# Tuning a nanobody against an Acinetobacter HNH endonuclease

The target is an HNH endonuclease from Acinetobacter, and the sequence used here may cover just one of its domains.

Target sequence: MSYKLPKPGTHKAQLLVQLLNGNVVRNSKAKNDLDTANPATAMSQLRLDDHWDDLIERKRIPSKSSTGHDVYVKEYYMTAKTIMELKDSDPRIEKYLEHHRKS

The binder is a 124-residue nanobody, numbered sequentially along its chain rather than by an antibody scheme.

Starting sequence: QVKLEESGGGLVQAGGSLRLSCAASERPSDGYFMAWFRQAPGAEREFVAVIGSSGKSTYYADSVKGRFTISRDNAKVTVYLQMNNLKREDTAVYFCAVSTYDTPFRSSEYYRYWGQGTQVTVSS

Structure prediction before any mutation:
Amino acid sequence: MSYKLPKPGTHKAQLLVQLLNGNVVRNSKAKNDLDTANPATAMSQLRLDDHWDDLIERKRIPSKSSTGHDVYVKEYYMTAKTIMELKDSDPRIEKYLEHHRKS
Amino acid sequence: QVKLEESGGGLVQAGGSLRLSCAASERPSDGYFMAWFRQAPGAEREFVAVIGSSGKSTYYADSVKGRFTISRDNAKVTVYLQMNNLKREDTAVYFCAVSTYDTPFRSSEYYRYWGQGTQVTVSS
């Protein structure tokens, strides 16, 4: 499946920019950095509707809730290999990143 | 086990230049990349630049893009950071680090090997 670049200004676009910049995205941090929309929903849409799932790594990290219970935090990232290959093979990637760097 | 040693730091006037070096004790295998991070007093380590094993793929933090250049010497196991047009906000301890291509490159927690750091101080 060929991936699709989400429309600029959407939560999906914000998440994709974070991933393409080599950042790790976690559920709670992404919520704090975005509008009121649920970041987990935007991540699912990016992966499944825009066909990025094969390019995004997903890990579960053990953690504690605010009340002290054992929970898992989902961690998403792109590998350095994936990012560098994308930039080499698709000239739209650098333009997309540059556009979001100005805004 | 890879050991990293940074050098080339020092005191420089704003607008000036420095060249940092990072020597590795052994050649990283395929699938490794090398990066520079920096840490100002009271701050977390921040990503500066990364270079892939071939020397062709590079990535920079927005704050240094156009002023800093990361490079490597294929014959030596050495990575360089050329820092031009230095500003006071570039003052920090600069660290060299190595990780594998199966990790993200901006997150310091994914780097296995670190140097001890070299101080860069930019005066007015």
């Amino acid at each position: 499946m060929s991936y699709k670049l989400p429309k600029p200004g959407t939560h999906k676009a914000q998440l994709l920019v974070q991933l393409l910049n080599g950042n790790v995205v976690r559920n709670s941090k992404a919520k704090n950095d975005l509008d009121t929309a649920n970041p987990a929903t935007a991540m699912s849409q990016l992966r499944l509707d825009d066909h990025w799932d094969d390019l995004i790594e997903r890990k579960r990290i053990p953690s504690k809730s605010s009340t002290g219970h054992d929970v898992y935090v989902k961690e998403y990232y792109m590998t350095a290999k994936t990012i560098m290959e994308l930039k080499d093979s698709d000239p739209r990637i650098e333009k997309y990143l540059e556009h979001h760097r100005k805004s | 086990q890879v050991k990293l040693e940074e050098s080339g730091g020092g005191l420089v006037q704003a607008g000036g230049s420095l060249r940092l070096s990072c020597a590795a004790s052994e050649r990283p295998s395929d699938g490794y990349f090398m990066a520079w991070f920096r840490q100002a007093p009271g701050a977390e380590r921040e990503f500066v630049a990364v270079i892939g094993s071939s020397g062709k793929s590079t990535y920079y933090a927005d704050s240094v893009k156009g002023r800093f250049t990361i490079s490597r010497d294929n014959a030596k196991v050495t990575v360089y950071l050329q820092m031009n047009n230095l500003k006071r906000e570039d003052t920090a301890v600069y660290f060299c680090a190595v990780s594998t291509y199966d990790t993200p490159f901006r997150s310091s927690e994914y780097y296995r090997y670190w140097g001890q750091g070299t101080q860069v101080t930019v005066s007015s």

The site on the target combines a helix end and loop (Leu20 to Val24), strand residues such as Arg26, Glu75 and Tyr77, and a helical stretch from Ala80 to Asp88, with Glu94 and Arg101 also taking part. All structures and binding effects here are computed, and none has been tested experimentally. Each round applies one or more mutations to the current lead, the best design so far.

## The CDR3 loop

Round 1 is p.Pro104Phe: a much worse binder, by prediction. The binder's Pro104 rests against target Val24 and Tyr77, whereas the phenylalanine variant cannot be placed reliably on the target. Proline is compact and restricts the backbone, so the swap may both crowd this spot and loosen the loop.

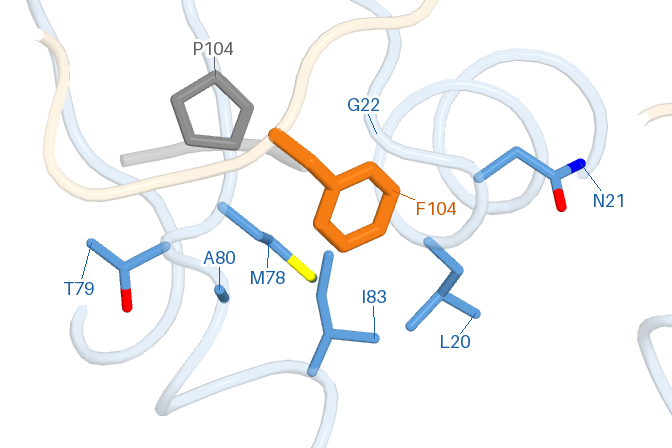
p.Pro104Phe near target Gly22, Met78 and Ala80, with the old side chain in gray, the new one in orange and target residues in blue. These views use one predicted model apiece and draw its polar contacts as dashes; only those that persist from model to model count as bonds in the text.

In round 2's p.Pro104Ala variant, predicted recognition of the target is far poorer than in the current lead. Again, the contacts with target Val24 and Tyr77 give way to an uncertain binding mode. Alanine is small, so crowding cannot explain both results. More likely, the proline ring itself supplies the fit and the loop shape.

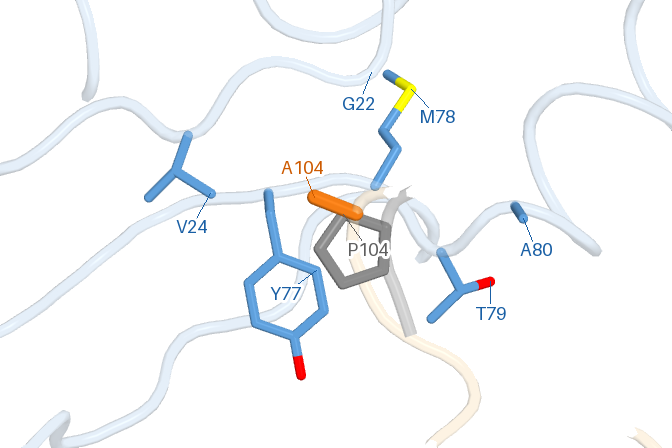
p.Pro104Ala with target Val24, Tyr77 and Met78.

What p.Phe105Asn does in round 3, basically, is slash predicted binding. The binder's Phe105 bridges two parts of the site, touching target Asn21 and Gly22 on one side and Ala80 and Ile83 on the other. With asparagine, no dependable arrangement emerges. A small polar amide is probably a poor substitute for a broad hydrophobic ring here.

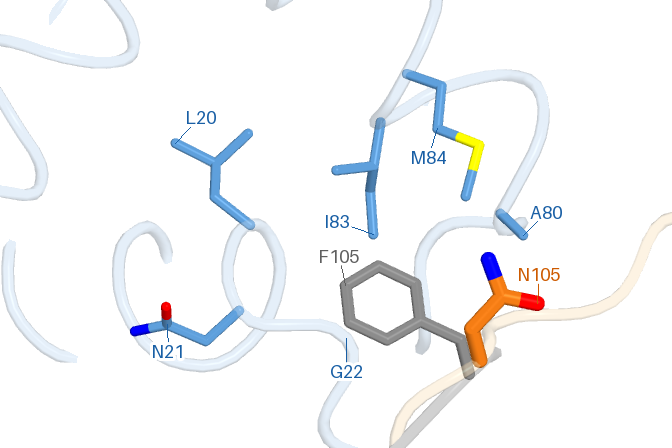
p.Phe105Asn, laid onto the earlier design's pose, with target Asn21, Gly22, Ala80 and Ile83.

With p.Tyr110Gly applied in round 4, predicted binding is reduced. The binder's Tyr110 lies against target Val24 and Tyr77 and hydrogen-bonds to Glu75. Glycine offers neither a ring nor a hydroxyl, and the modeled complex becomes uncertain.

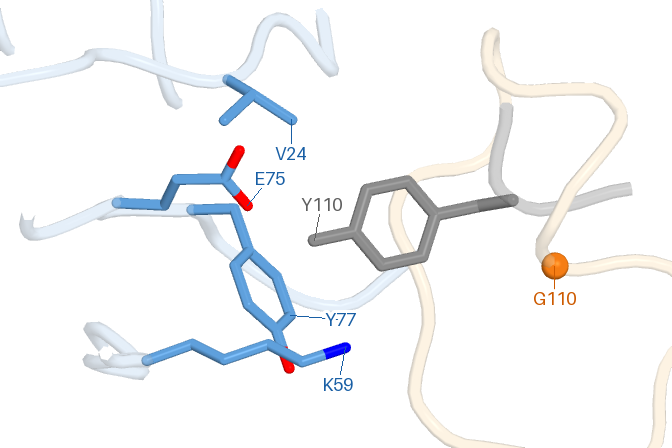
p.Tyr110Gly with target Val24, Glu75 and Tyr77.

## Around the target's Ala80 helix

For round 5's p.Phe33Ile variant, we'd expect binding to be stronger than the current lead's. This CDR1 position touches target Ala80 with either side chain, so the contacts do not explain the gain. The smaller, branched isoleucine may simply fit more comfortably. Ile33 is carried forward.

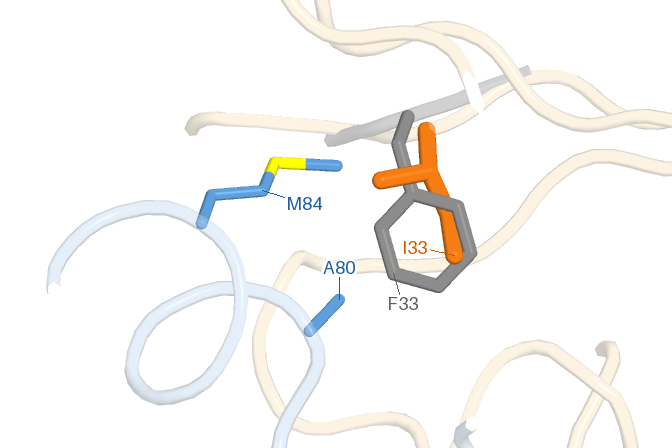
p.Phe33Ile with target Ala80 and Met84.

Round 6 is p.Tyr59Asp/p.Phe105Gln: a far worse binder in the model. In the current lead, CDR2's Tyr59 covers target Ile83, Met84 and Lys87, while Phe105 keeps its bridging contacts and makes a backbone hydrogen bond with target Gly22. The variant has no trustworthy placement. The two effects cannot be separated, though round 3 suggests that an amide at binder position 105 could be enough.

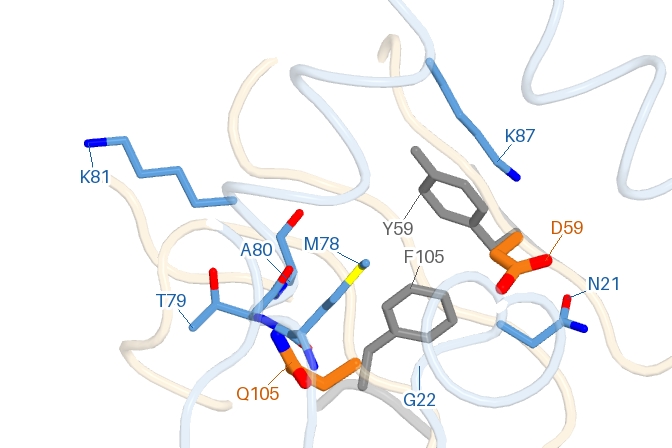
p.Tyr59Asp/p.Phe105Gln, laid onto the earlier design's pose, with target Asn21, Gly22, Ala80 and Lys87.

In round 7's p.Asp102Val variant, computed recognition is far poorer than in the current lead. Both aspartate and valine only graze target Tyr77 and Thr79, but contacts disappear elsewhere: binder Arg106 leaves target Asn23, and binder Tyr110 leaves target Tyr77. This suggests that position 102 helps shape CDR3, a job that a hydrophobic, beta-branched residue may do badly.

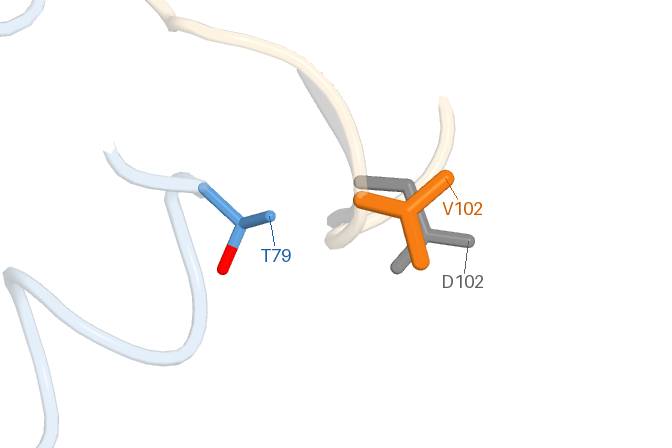
p.Asp102Val with target Thr79.

What p.Tyr101Glu does in round 8 is boost predicted binding. The binder's backbone hydrogen bonds to target Ala80 and Lys81 survive, as does the packing against Lys81, while the tyrosine's packing against Ala80 and Met84 is lost. A negative charge beside the lysine is a plausible benefit, although this model shows no salt bridge between them. Glu101 joins the current lead.

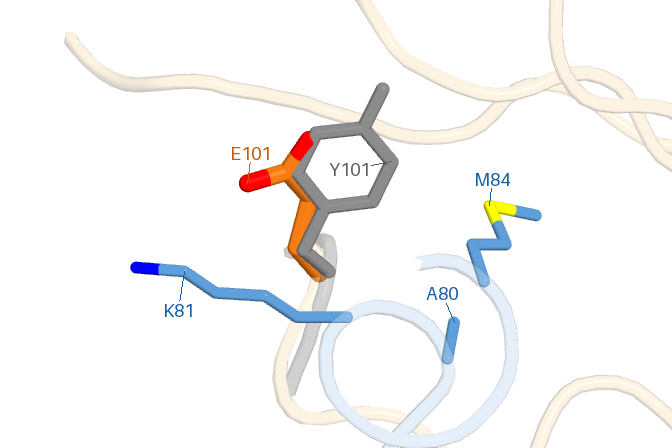
p.Tyr101Glu with target Ala80, Lys81 and Met84.

With p.Tyr59Leu applied in round 9, predicted binding is roughly maintained. Tyrosine touches target Ile83 and Lys87 in this lead, while leucine touches Met84 and Lys87, and binder Ser57 gains a hydrogen bond to target Asp88. One set of contacts seems to be traded for another of similar value, so Tyr59 stays.

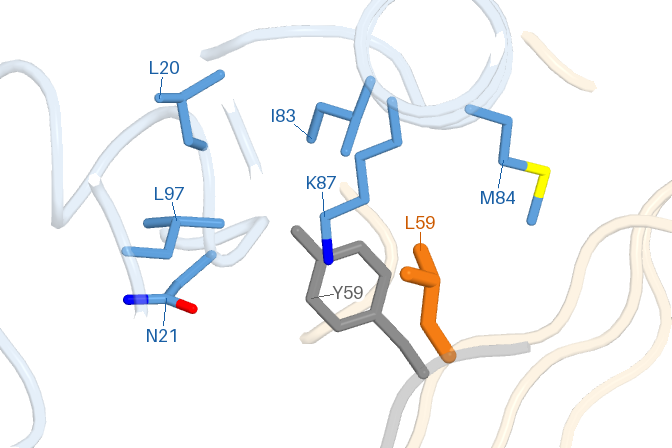
p.Tyr59Leu with target Ile83, Met84 and Lys87.

## The backbone contacts of CDR3

For round 10's p.Thr103Ser/p.Arg106Ala variant, we'd expect stronger binding than the current lead's. Serine preserves threonine's backbone hydrogen bond to target Ala80. Alanine keeps the backbone hydrogen bond and packing with target Gly22, but gives up arginine's hydrogen bond to the Asn21 backbone and its packing against Asn21 and Asn23.

Smaller side chains may let the loop settle more easily while the main chain does the bonding. Neither mutation is tested alone, so the credit is shared, and both are carried forward.

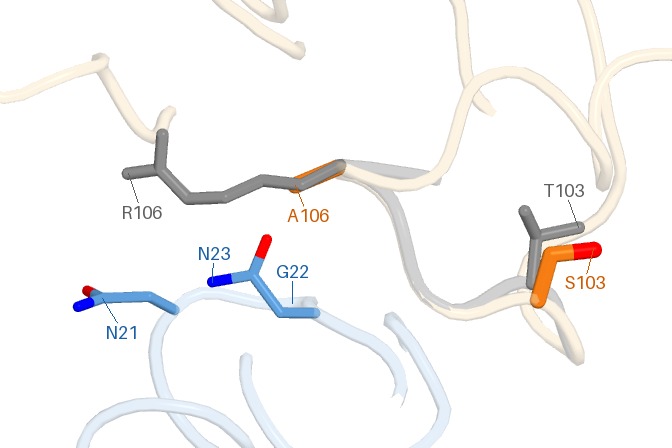
p.Thr103Ser/p.Arg106Ala with target Asn21, Gly22 and Asn23.

Round 11 is p.Glu101Asp: essentially no change in predicted binding. The shorter acid makes the same backbone hydrogen bonds to target Ala80 and Lys81 and still leans on Lys81. That fits the idea that charge matters more here than reach. The current lead keeps Glu101.

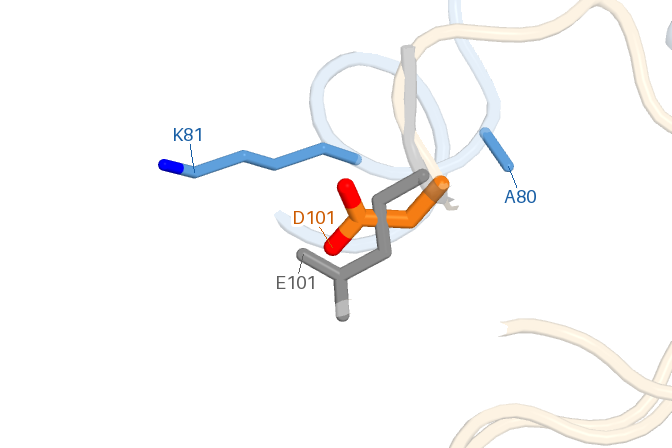
p.Glu101Asp with target Ala80 and Lys81.

## CDR2 and the flanks of the interface

In round 12's p.Tyr59Leu/p.Tyr110Asn variant, modeled recognition is far poorer than in the current lead. Leucine retains the contacts with target Ile83, Met84 and Lys87. Binder Ser57 again bonds to target Asp88, and binder Lys65 comes close to the like-charged target Lys87. Asn110, however, only brushes target Val24, losing the tyrosine's packing against Tyr77 and its hydrogen bond to Glu75.

Since Leu59 alone is neutral in an earlier lead and Gly110 is harmful, the loss of Tyr110 is the likelier cause.

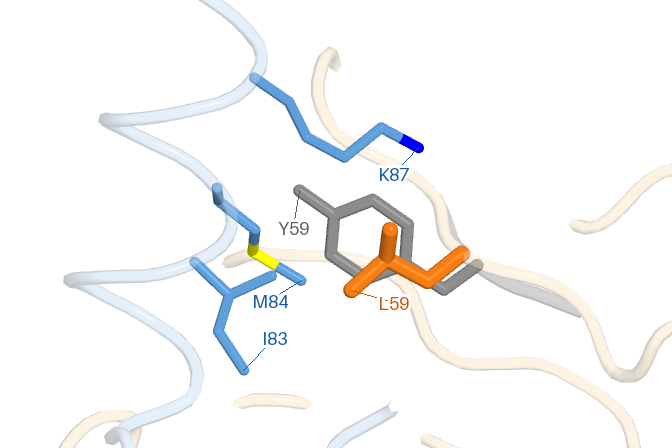
p.Tyr59Leu with target Ile83, Met84 and Lys87.

What p.Tyr32Lys/p.Gly52Ala does in round 13, basically, is leave predicted binding as it was. CDR1 position 32 has no consistent contact with the target as either residue. In CDR2, alanine's methyl group turns a glancing touch on target Met84 into real packing, but the pair brings no net gain and is not kept.

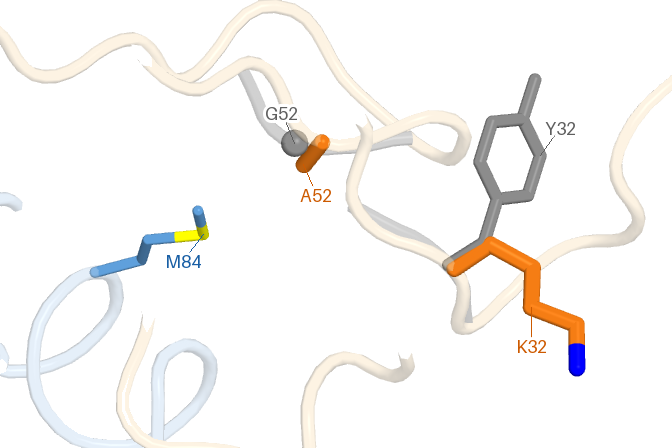
p.Tyr32Lys/p.Gly52Ala with target Met84.

With p.Asp102Asn applied in round 14, binding is expected to hold about steady. Like aspartate, asparagine skims target Tyr77 and Thr79, and it also brushes Lys81. Set beside the valine result, this suggests that CDR3 needs aspartate's shape or polarity here more than its charge. Asp102 remains.

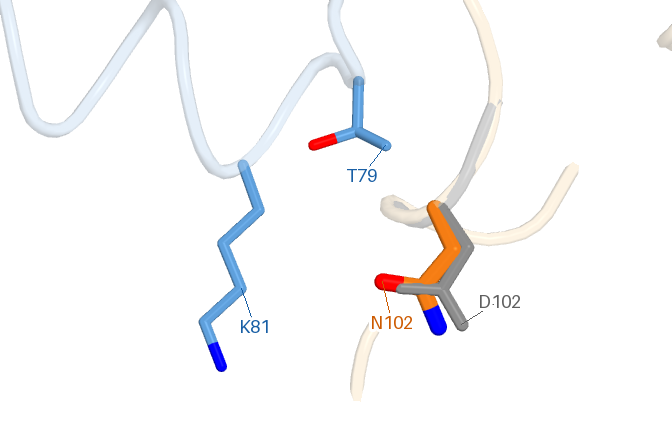
p.Asp102Asn with target Thr79 and Lys81.

For round 15's p.Tyr59Arg variant, we'd expect binding on par with the current lead's. Arginine gives up the packing against target Ile83 and Met84 and forms a salt bridge with Glu94. It still touches target Lys87, now with two positive charges close together, while binder Glu101 gains a salt bridge to target Lys81. Gains and costs appear to cancel, and Tyr59 is retained.

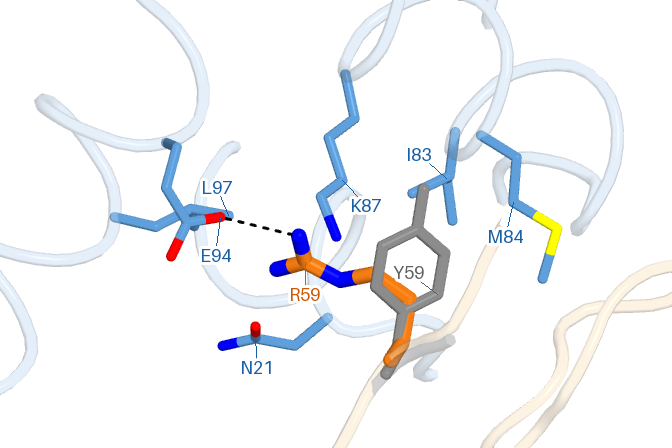
p.Tyr59Arg with target Ile83, Met84, Lys87 and Glu94.

Round 16 is p.Ala106His: a worse binder, by prediction. Histidine preserves alanine's backbone hydrogen bond and packing with target Gly22, and adds packing and a hydrogen bond with Asn23. The contacts therefore do not explain the decline. A bulky polar ring may cost more to accommodate than it returns, and Ala106 stays.

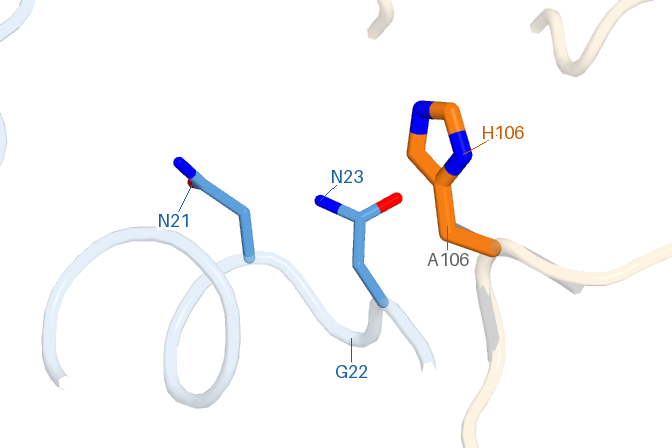
p.Ala106His with target Asn21, Gly22 and Asn23.

## The whole interface

The best design overall is the one from round 10, carrying p.Phe33Ile/p.Tyr101Glu/p.Thr103Ser/p.Arg106Ala. It is predicted to bind far better than the starting nanobody, and its interface is modeled with confidence.

Final sequence: QVKLEESGGGLVQAGGSLRLSCAASERPSDGYIMAWFRQAPGAEREFVAVIGSSGKSTYYADSVKGRFTISRDNAKVTVYLQMNNLKREDTAVYFCAVSTEDSPFASSEYYRYWGQGTQVTVSS

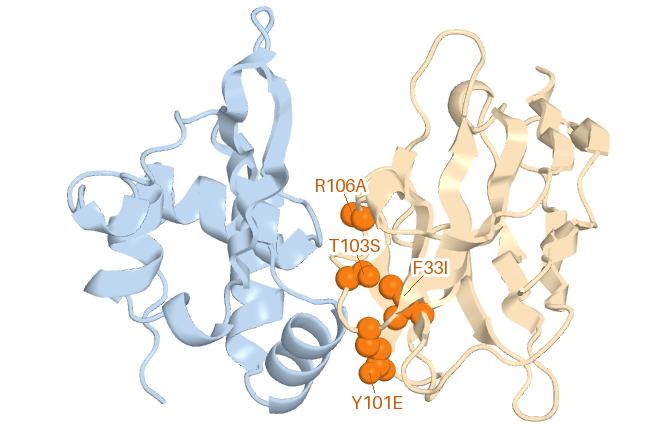
The final complex, with the target in pale blue, the binder in pale orange and side chains that differ from the start as orange spheres.

The predictions favor a binder whose CDR3 carries the interface. That means proline at 104 against target Val24 and Tyr77, phenylalanine at 105 between target Gly22 and Ile83, and tyrosine at 110 to cover target Val24 and Tyr77 and bond to Glu75. Binder positions 101, 103 and 106 hydrogen-bond through the backbone. They fare best with an acid at 101, beside target Lys81, and with the small serine and alanine pair at 103 and 106.

Around that core, the models prefer isoleucine to phenylalanine at binder position 33, accept aspartate or asparagine at 102, and tolerate tyrosine, leucine or arginine at 59. The final model also has salt bridges from binder Asp62, Lys65 and Glu109 to target Arg101, Glu94 and Arg26, respectively, though no round tests their value. The changes to avoid, on these predictions, are replacing the binder's Pro104, swapping the rings at 105 or 110 for small or polar residues, and placing valine at 102 or histidine at 106.